Substitutions in a minibinder against an acyl-CoA thioesterase

Our target was an acyl-CoA thioesterase from Pseudomonadota.

Target sequence: MGKPNKVRKVHTYIAPVRFTHTDPAGYVFFPRFFEMFQACVEDWFNNGLEVDYAKQILEYGVGLPTAHTDCDFLRPCKLGEQIEFSLSVEKVGNSSITIIFIGRVEGEDRLHAKSVLVAINTKDGKPVPISDELRNKLKAYQLFSTERF

Starting minibinder: MVRVRYLSLRDRGFRIKVRIEWDPDRGLITVYITIYSRRPGERLNQTQIMVRVLELIVKEDPEIARFFHGGGKLTIRFPFVVEN

Backbone model:
Amino acid sequence: MGKPNKVRKVHTYIAPVRFTHTDPAGYVFFPRFFEMFQACVEDWFNNGLEVDYAKQILEYGVGLPTAHTDCDFLRPCKLGEQIEFSLSVEKVGNSSITIIFIGRVEGEDRLHAKSVLVAINTKDGKPVPISDELRNKLKAYQLFSTERF
Amino acid sequence: MVRVRYLSLRDRGFRIKVRIEWDPDRGLITVYITIYSRRPGERLNQTQIMVRVLELIVKEDPEIARFFHGGGKLTIRFPFVVEN
């Protein structure tokens, strides 16, 4: 069996800045970014991981709430711009996923964010192990680790 | 000096308490959002609650919005109670 190529995936999600995102000066009102992050995660699950996000919650009873998130707002985003979000995985824990977002406009970094998501049983709110199937898919998006070398 | 503020709000079935720490010297705002529910398993849209809290913070202190036009850092934490 040959050694596989080390492949690192990044999920890309385009979020146009819409009028409803902006303040009177035409800049994105910062809470809107957290709606965009959620949209990016859902797009990633459905189209990148090929895991039906809605079914995880509604049929399998597994939610992915955020334990914490950090965001560095480097430069503003403005009406008429398109934000290219790059999503990658820093770490996959037993019940948690650490996600890195980079938001770029025309190749220029506008924000960096890190979120920790926790897999939970939606009936009681308690953490559950990430399934082997999901774990394997997440690892394709994981940044390299010095511990693996 | 770090400034500390508190907000409380209710959303049907949820009591929400917010602690805001603003460190202007570090360009950092840290927000702790504690969501209390009276029924286990109540449906919860955490993103909507987060956004609503952030909107209230800006309404109470409008200069915060300008703070994030460039160089600002925001940390949001959802404190959890560990059982068993």

Every structure here was computed, and every verdict on binding came from a prediction, not a measurement.

We began with the starting design as the template, our best design so far. The first mutant combined I64V in helix 2, where the isoleucine touched target Phe30, with I76V in strand 4, where it touched target Phe34 and Thr69. Its predicted affinity roughly equalled the template's, so the template stayed. Val64 still reached Phe30, while Val76 lost Phe34 but kept Thr69 and their backbone hydrogen bond.

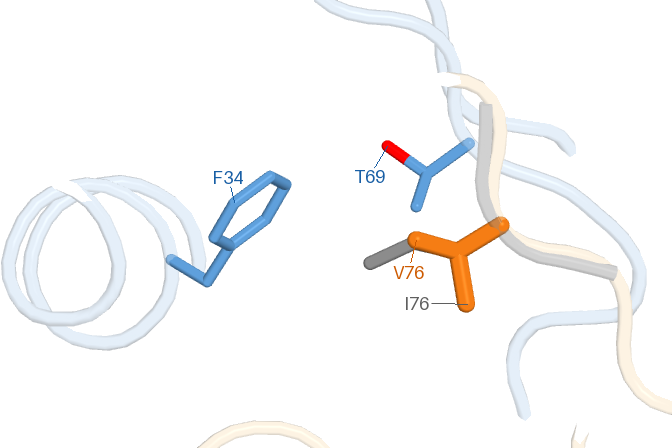
I76V beside target Phe34 and Thr69, with the old side chain gray, the new one orange and target residues blue. Here and below, any dashes link polar atoms that lie close in one sampled model; only those that persist from model to model count as bonds in the text.

Next came L54F and E55R in helix 1. Binder Leu54 lay against target Phe30, Pro31 and Phe34, while Glu55 touched target Phe29 and formed a salt bridge with Arg32. In the prediction, this looked like a worse binder than the template. Phe54 traded Phe34 for Phe29, and Arg55 put a positive charge beside Arg32. Repulsion was a plausible cause, though the bulkier ring may have contributed.

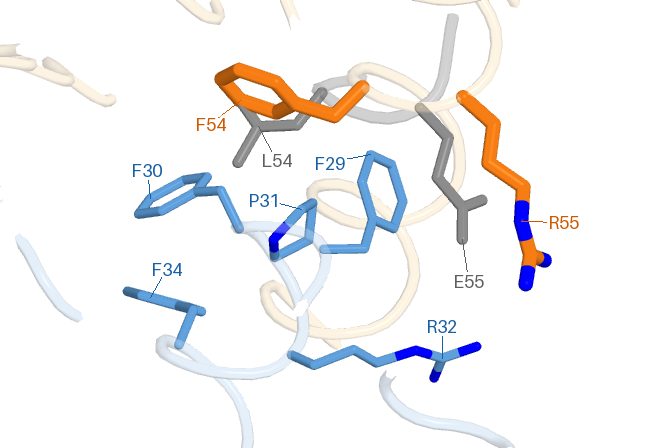
L54F and E55R with target Phe29, Phe30, Pro31, Arg32 and Phe34.

Then we had I76V alone, shortening the side chain that met target Phe34 and Thr69. This mutant was expected to bind about as well as the template. Again only the contacts with Thr69 survived, suggesting that this position's reach to Phe34 was dispensable.

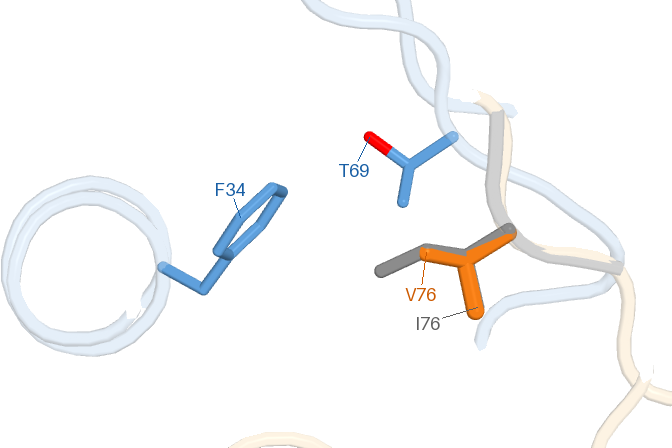
I76V with target Phe34 and Thr69.

L74Y changed a strand 4 leucine that nestled among target Phe30, Phe34 and Phe73 and hydrogen-bonded to the Cys71 backbone. As far as predicted binding went, it was detrimental. Tyr74 touched only Phe73, and its backbone bond moved to that residue. The larger, more polar ring probably did not fit the aromatic cluster and displaced the strand.

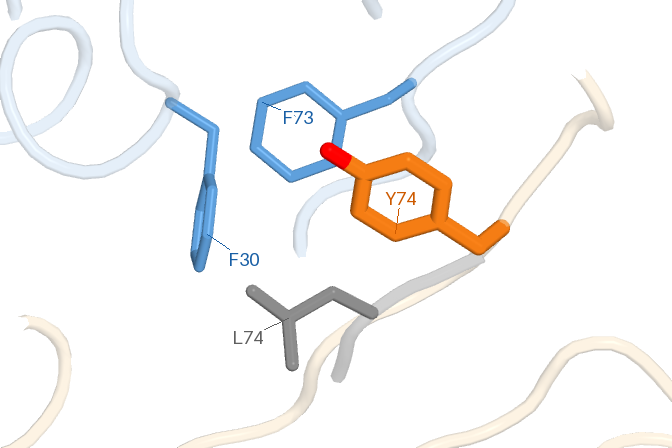
L74Y with target Phe30 and Phe73, the old binder laid onto the new pose.

Another mutant paired Q46L with L54F in helix 1. Binder Gln46 touched target Pro65 and Thr66 and hydrogen-bonded to the latter's backbone, while Leu54 met Phe30, Pro31 and Phe34. The affinity prediction came back sharply down. Leu46 lost Pro65 and the hydrogen bond, Phe54 again traded Phe34 for Phe29, and binder Leu74 also lost Phe34. Both substitutions could have been responsible.

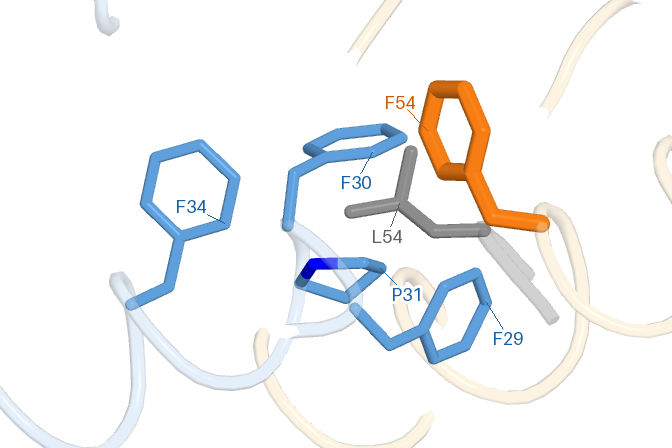
L54F with target Phe29, Phe30, Pro31 and Phe34.

V51I and L54N also fell in helix 1, where Val51 touched target Pro31 and Glu35, and Leu54 touched Phe30, Pro31 and Phe34. The affinity predicted for this pair trailed the template's by a wide margin. Ile51 lost Glu35, Asn54 exchanged Phe34 for Phe29, and binder Glu55 lost its salt bridge to target Arg32. A polar amide probably suited this greasy patch poorly, though its effect was not isolated.

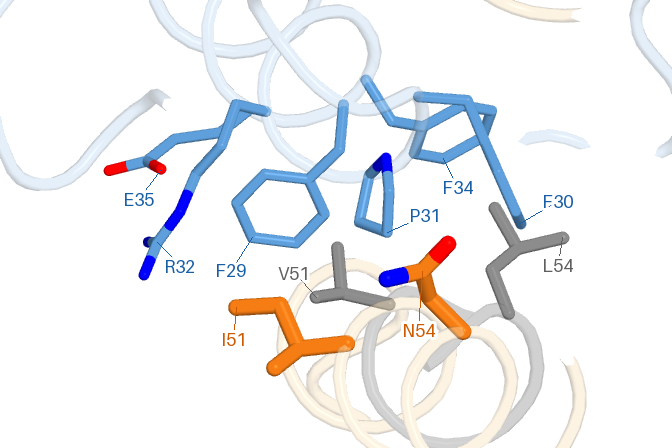
L54N and V51I with target Phe29 to Arg32, Phe34 and Glu35.

Q46L by itself replaced the glutamine that met target Pro65 and Thr66. The modelled mutant looked like a weaker binder than the template. Leu46 retained only Pro65. A leucine side chain cannot hydrogen-bond to the Thr66 backbone, which likely explained the loss.

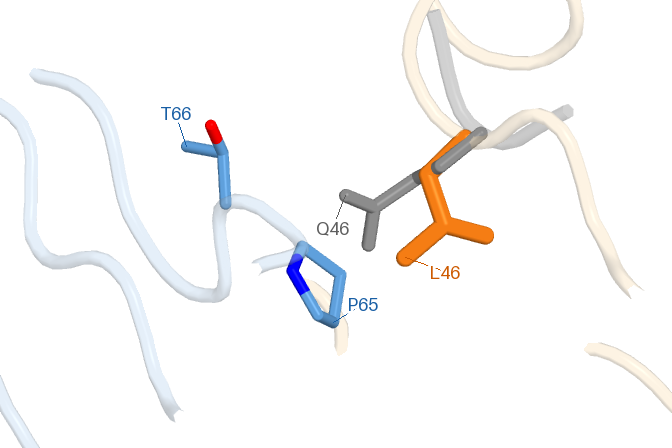
Q46L with target Pro65 and Thr66.

We then combined V58A, at a helix 1 valine touching target Phe29 and Phe30, with I76D, at the isoleucine touching target Phe34 and Thr69. This mutant was expected to bind far less tightly than the template. Ala58 kept both partners. Asp76 left Phe34 and made polar contacts at His68 and Thr69, while binder Gln46 lost target Thr66. Since valine had lost Phe34 harmlessly, the likelier problem was a charge in nonpolar surroundings.

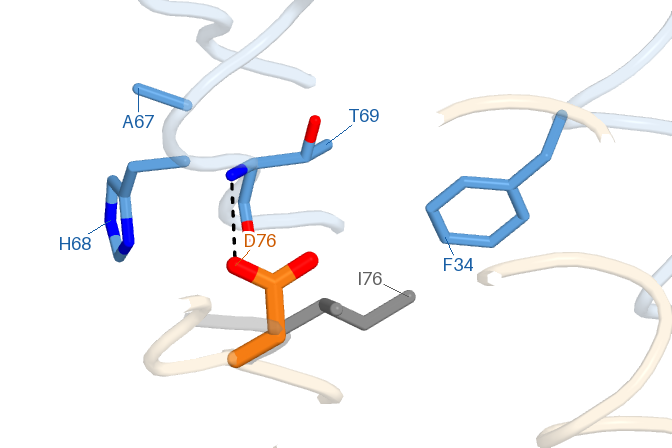
I76D with target Phe34, Ala67, His68 and Thr69.

V58A, facing target Phe29 and Phe30, was also paired with F68L in helix 2, where the phenylalanine met target Phe30 and Phe73. For predicted binding, the pair was beneficial, and it became the template. Both smaller residues kept their partners. Binder Glu55 gained target Pro31, and binder His69 gained Phe29 and a hydrogen bond to the Phe30 backbone, although a few other contacts lapsed. Less bulk may have let the helices settle better, but neither substitution could take the credit alone.

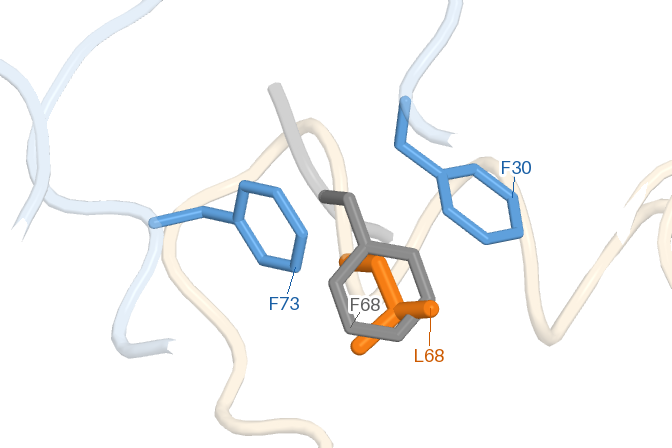
F68L with target Phe30 and Phe73.

On that template, T75R replaced a strand 4 threonine hydrogen-bonded to target Asp70. The affinity prediction was essentially flat, and the template stayed. Arg75 formed salt bridges with target Asp70 and Asp72, perhaps too exposed to water to improve on the hydrogen bond.

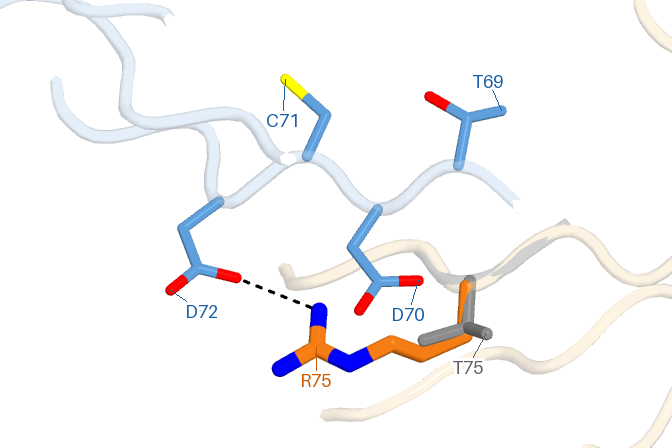
T75R with target Thr69, Asp70, Cys71 and Asp72.

T75R, at that same partner of target Asp70, was then joined by F80V, at a strand 4 position without steady target contact. The computed affinity about matched the template's. The salt bridges reappeared and Val80 made no lasting contact, consistent with both positions being tolerant.

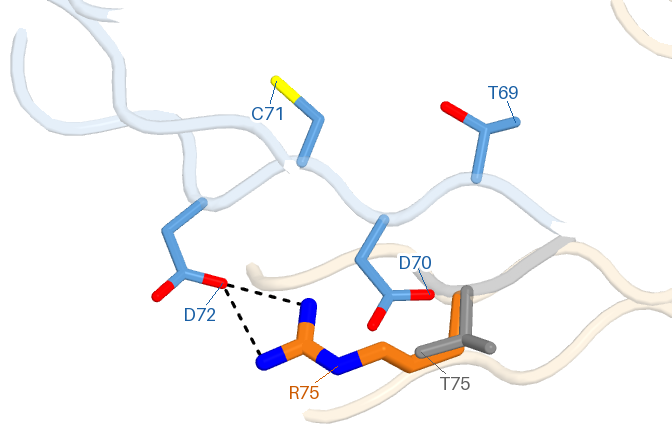
T75R, from the double mutant, with target Thr69 to Asp72.

P79R changed a strand 4 proline that had no steady contact with the target. In the prediction, it looked like a better binder, and it became the template. Arg79 made no steady contact either, and the only gain was binder Thr47 touching target Glu35. The contacts did not really explain this result, though removing proline may have relaxed the strand.

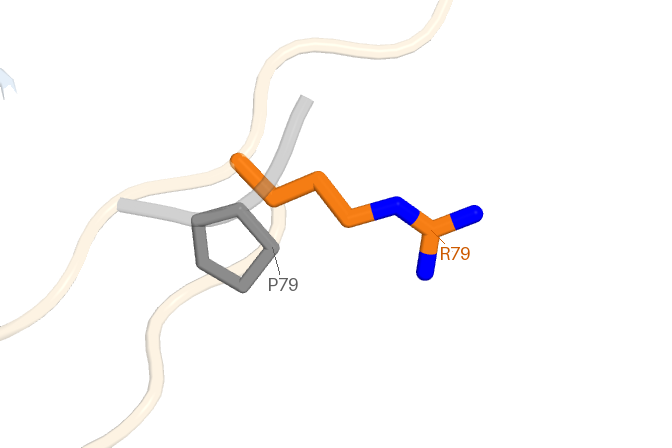
P79R, with no target residue close enough to be drawn.

K73N and F78L came next, both in strand 4. Binder Lys73 rested against target Asp72, while Phe78 touched target Thr66 and Ala67 and paired with the latter's backbone. The mutant was expected to bind less tightly than the template. Asn73 gained hydrogen bonds to Asp72 and the Cys71 backbone. Leu78 kept its backbone bond but lost its packing against Ala67, and binder Thr75 lost its hydrogen bond to target Asp70. Either the missing ring or the missing positive charge could have mattered.

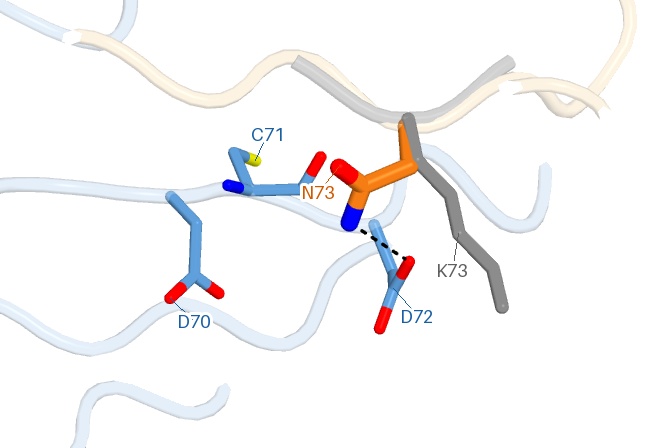
K73N with target Asp70, Cys71 and Asp72.

Back in helix 1, we had T47L and E55D. Binder Thr47 touched target Glu35, and Glu55 touched target Phe29 and Pro31 while pairing with Arg32. As far as predicted binding went, the pair was neutral and was not kept. Leu47 added target Gln38, while Asp55 held only the salt bridge. The charge may have been what counted, or a gain and a loss may have cancelled.

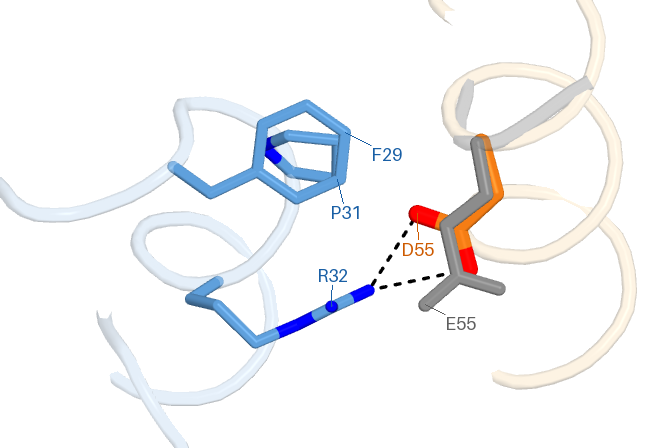
E55D with target Phe29, Pro31 and Arg32.

A65P replaced a helix 2 alanine lying against target Phe30. The affinity prediction came back about level with the template's. Pro65 in the binder kept that contact, so another compact nonpolar residue apparently served equally well.

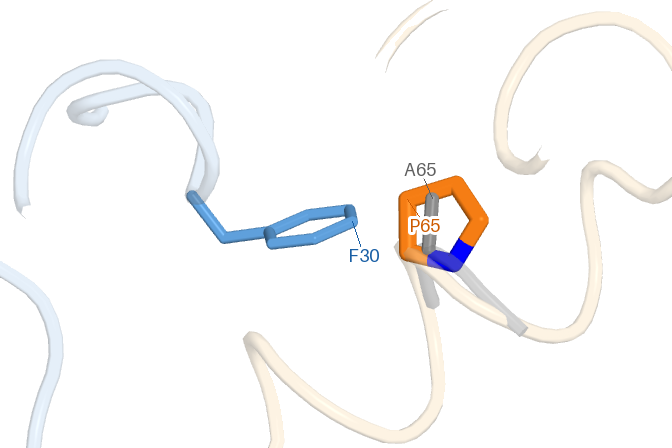
A65P with target Phe30.

H69R altered a helix 2 histidine that by then only grazed target Val28 and Pro76. Its predicted affinity was on a par with the template's, and it was not adopted. Arg69 formed a salt bridge with target Asp23 and touched Tyr27 and Pro76. Those gains may have been offset by the cost of immobilizing a long side chain.

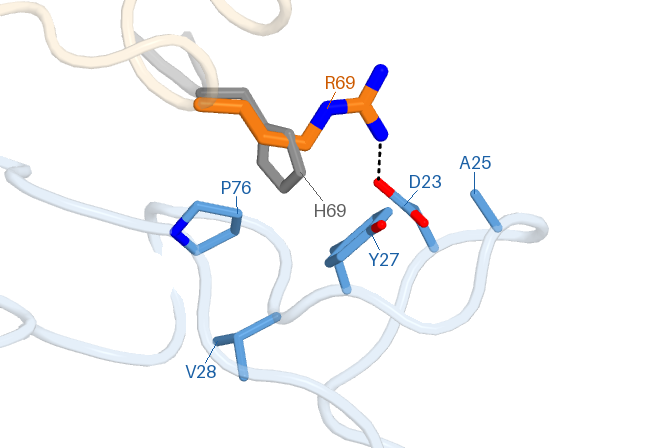
H69R with target Asp23, Ala25, Tyr27, Val28 and Pro76.

We also combined A65P and H69R, replacing the alanine against target Phe30 and the histidine skimming target Val28 and Pro76. The modelled mutant looked neither better nor worse than the template. Each residue repeated the contacts it had made alone, with no sign of cooperation.

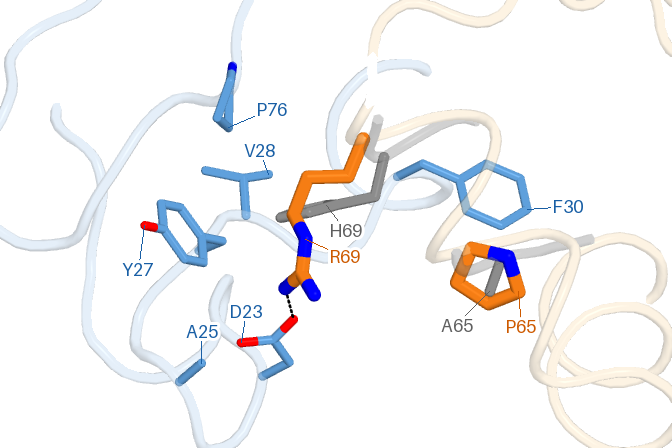
H69R and A65P with target Asp23, Tyr27, Val28, Phe30 and Pro76.

The best design therefore carried V58A, F68L and P79R, and was predicted to bind better than the start, with a confidently modelled interface.

Final sequence: MVRVRYLSLRDRGFRIKVRIEWDPDRGLITVYITIYSRRPGERLNQTQIMVRVLELIAKEDPEIARFLHGGGKLTIRFRFVVEN

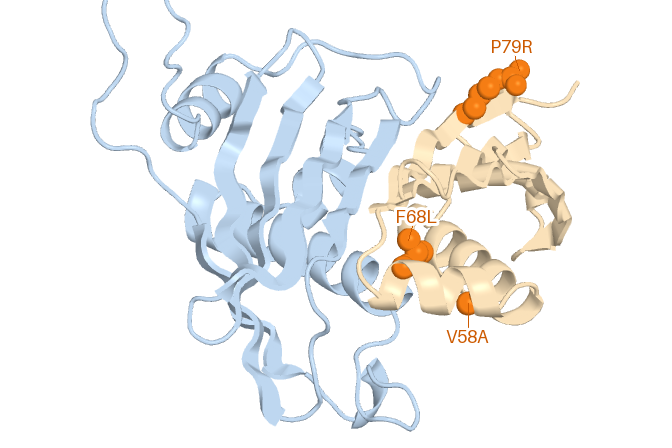
The whole final complex, with the target pale blue, the binder pale orange and the side chains that differ from the start as orange spheres.

So what did this target want? The predictions favored moderately sized nonpolar side chains against its Phe30, Phe34 and Phe73, with leucine at binder positions 54, 68 and 74, alanine at 58, and isoleucine or valine at 76. They favored a binder strand paired with the target's backbone at Ala67, Thr69 and Cys71, with arginine over proline at 79 and the Lys73 and Phe78 combination retained. Among polar contacts, they favored binder Gln46 reaching the target's Thr66 backbone, and an acid at 55 facing target Arg32.

The predictions argued against tyrosine at binder position 74 and leucine at 46. With less certainty, because these came only in pairs, they also argued against phenylalanine or asparagine at 54, arginine at 55 and aspartate at 76. Extra salt bridges from binder positions 69 and 75 brought no predicted gain, so the priority appeared to be a good fit against the target's aromatic patch, with the strand pairing intact.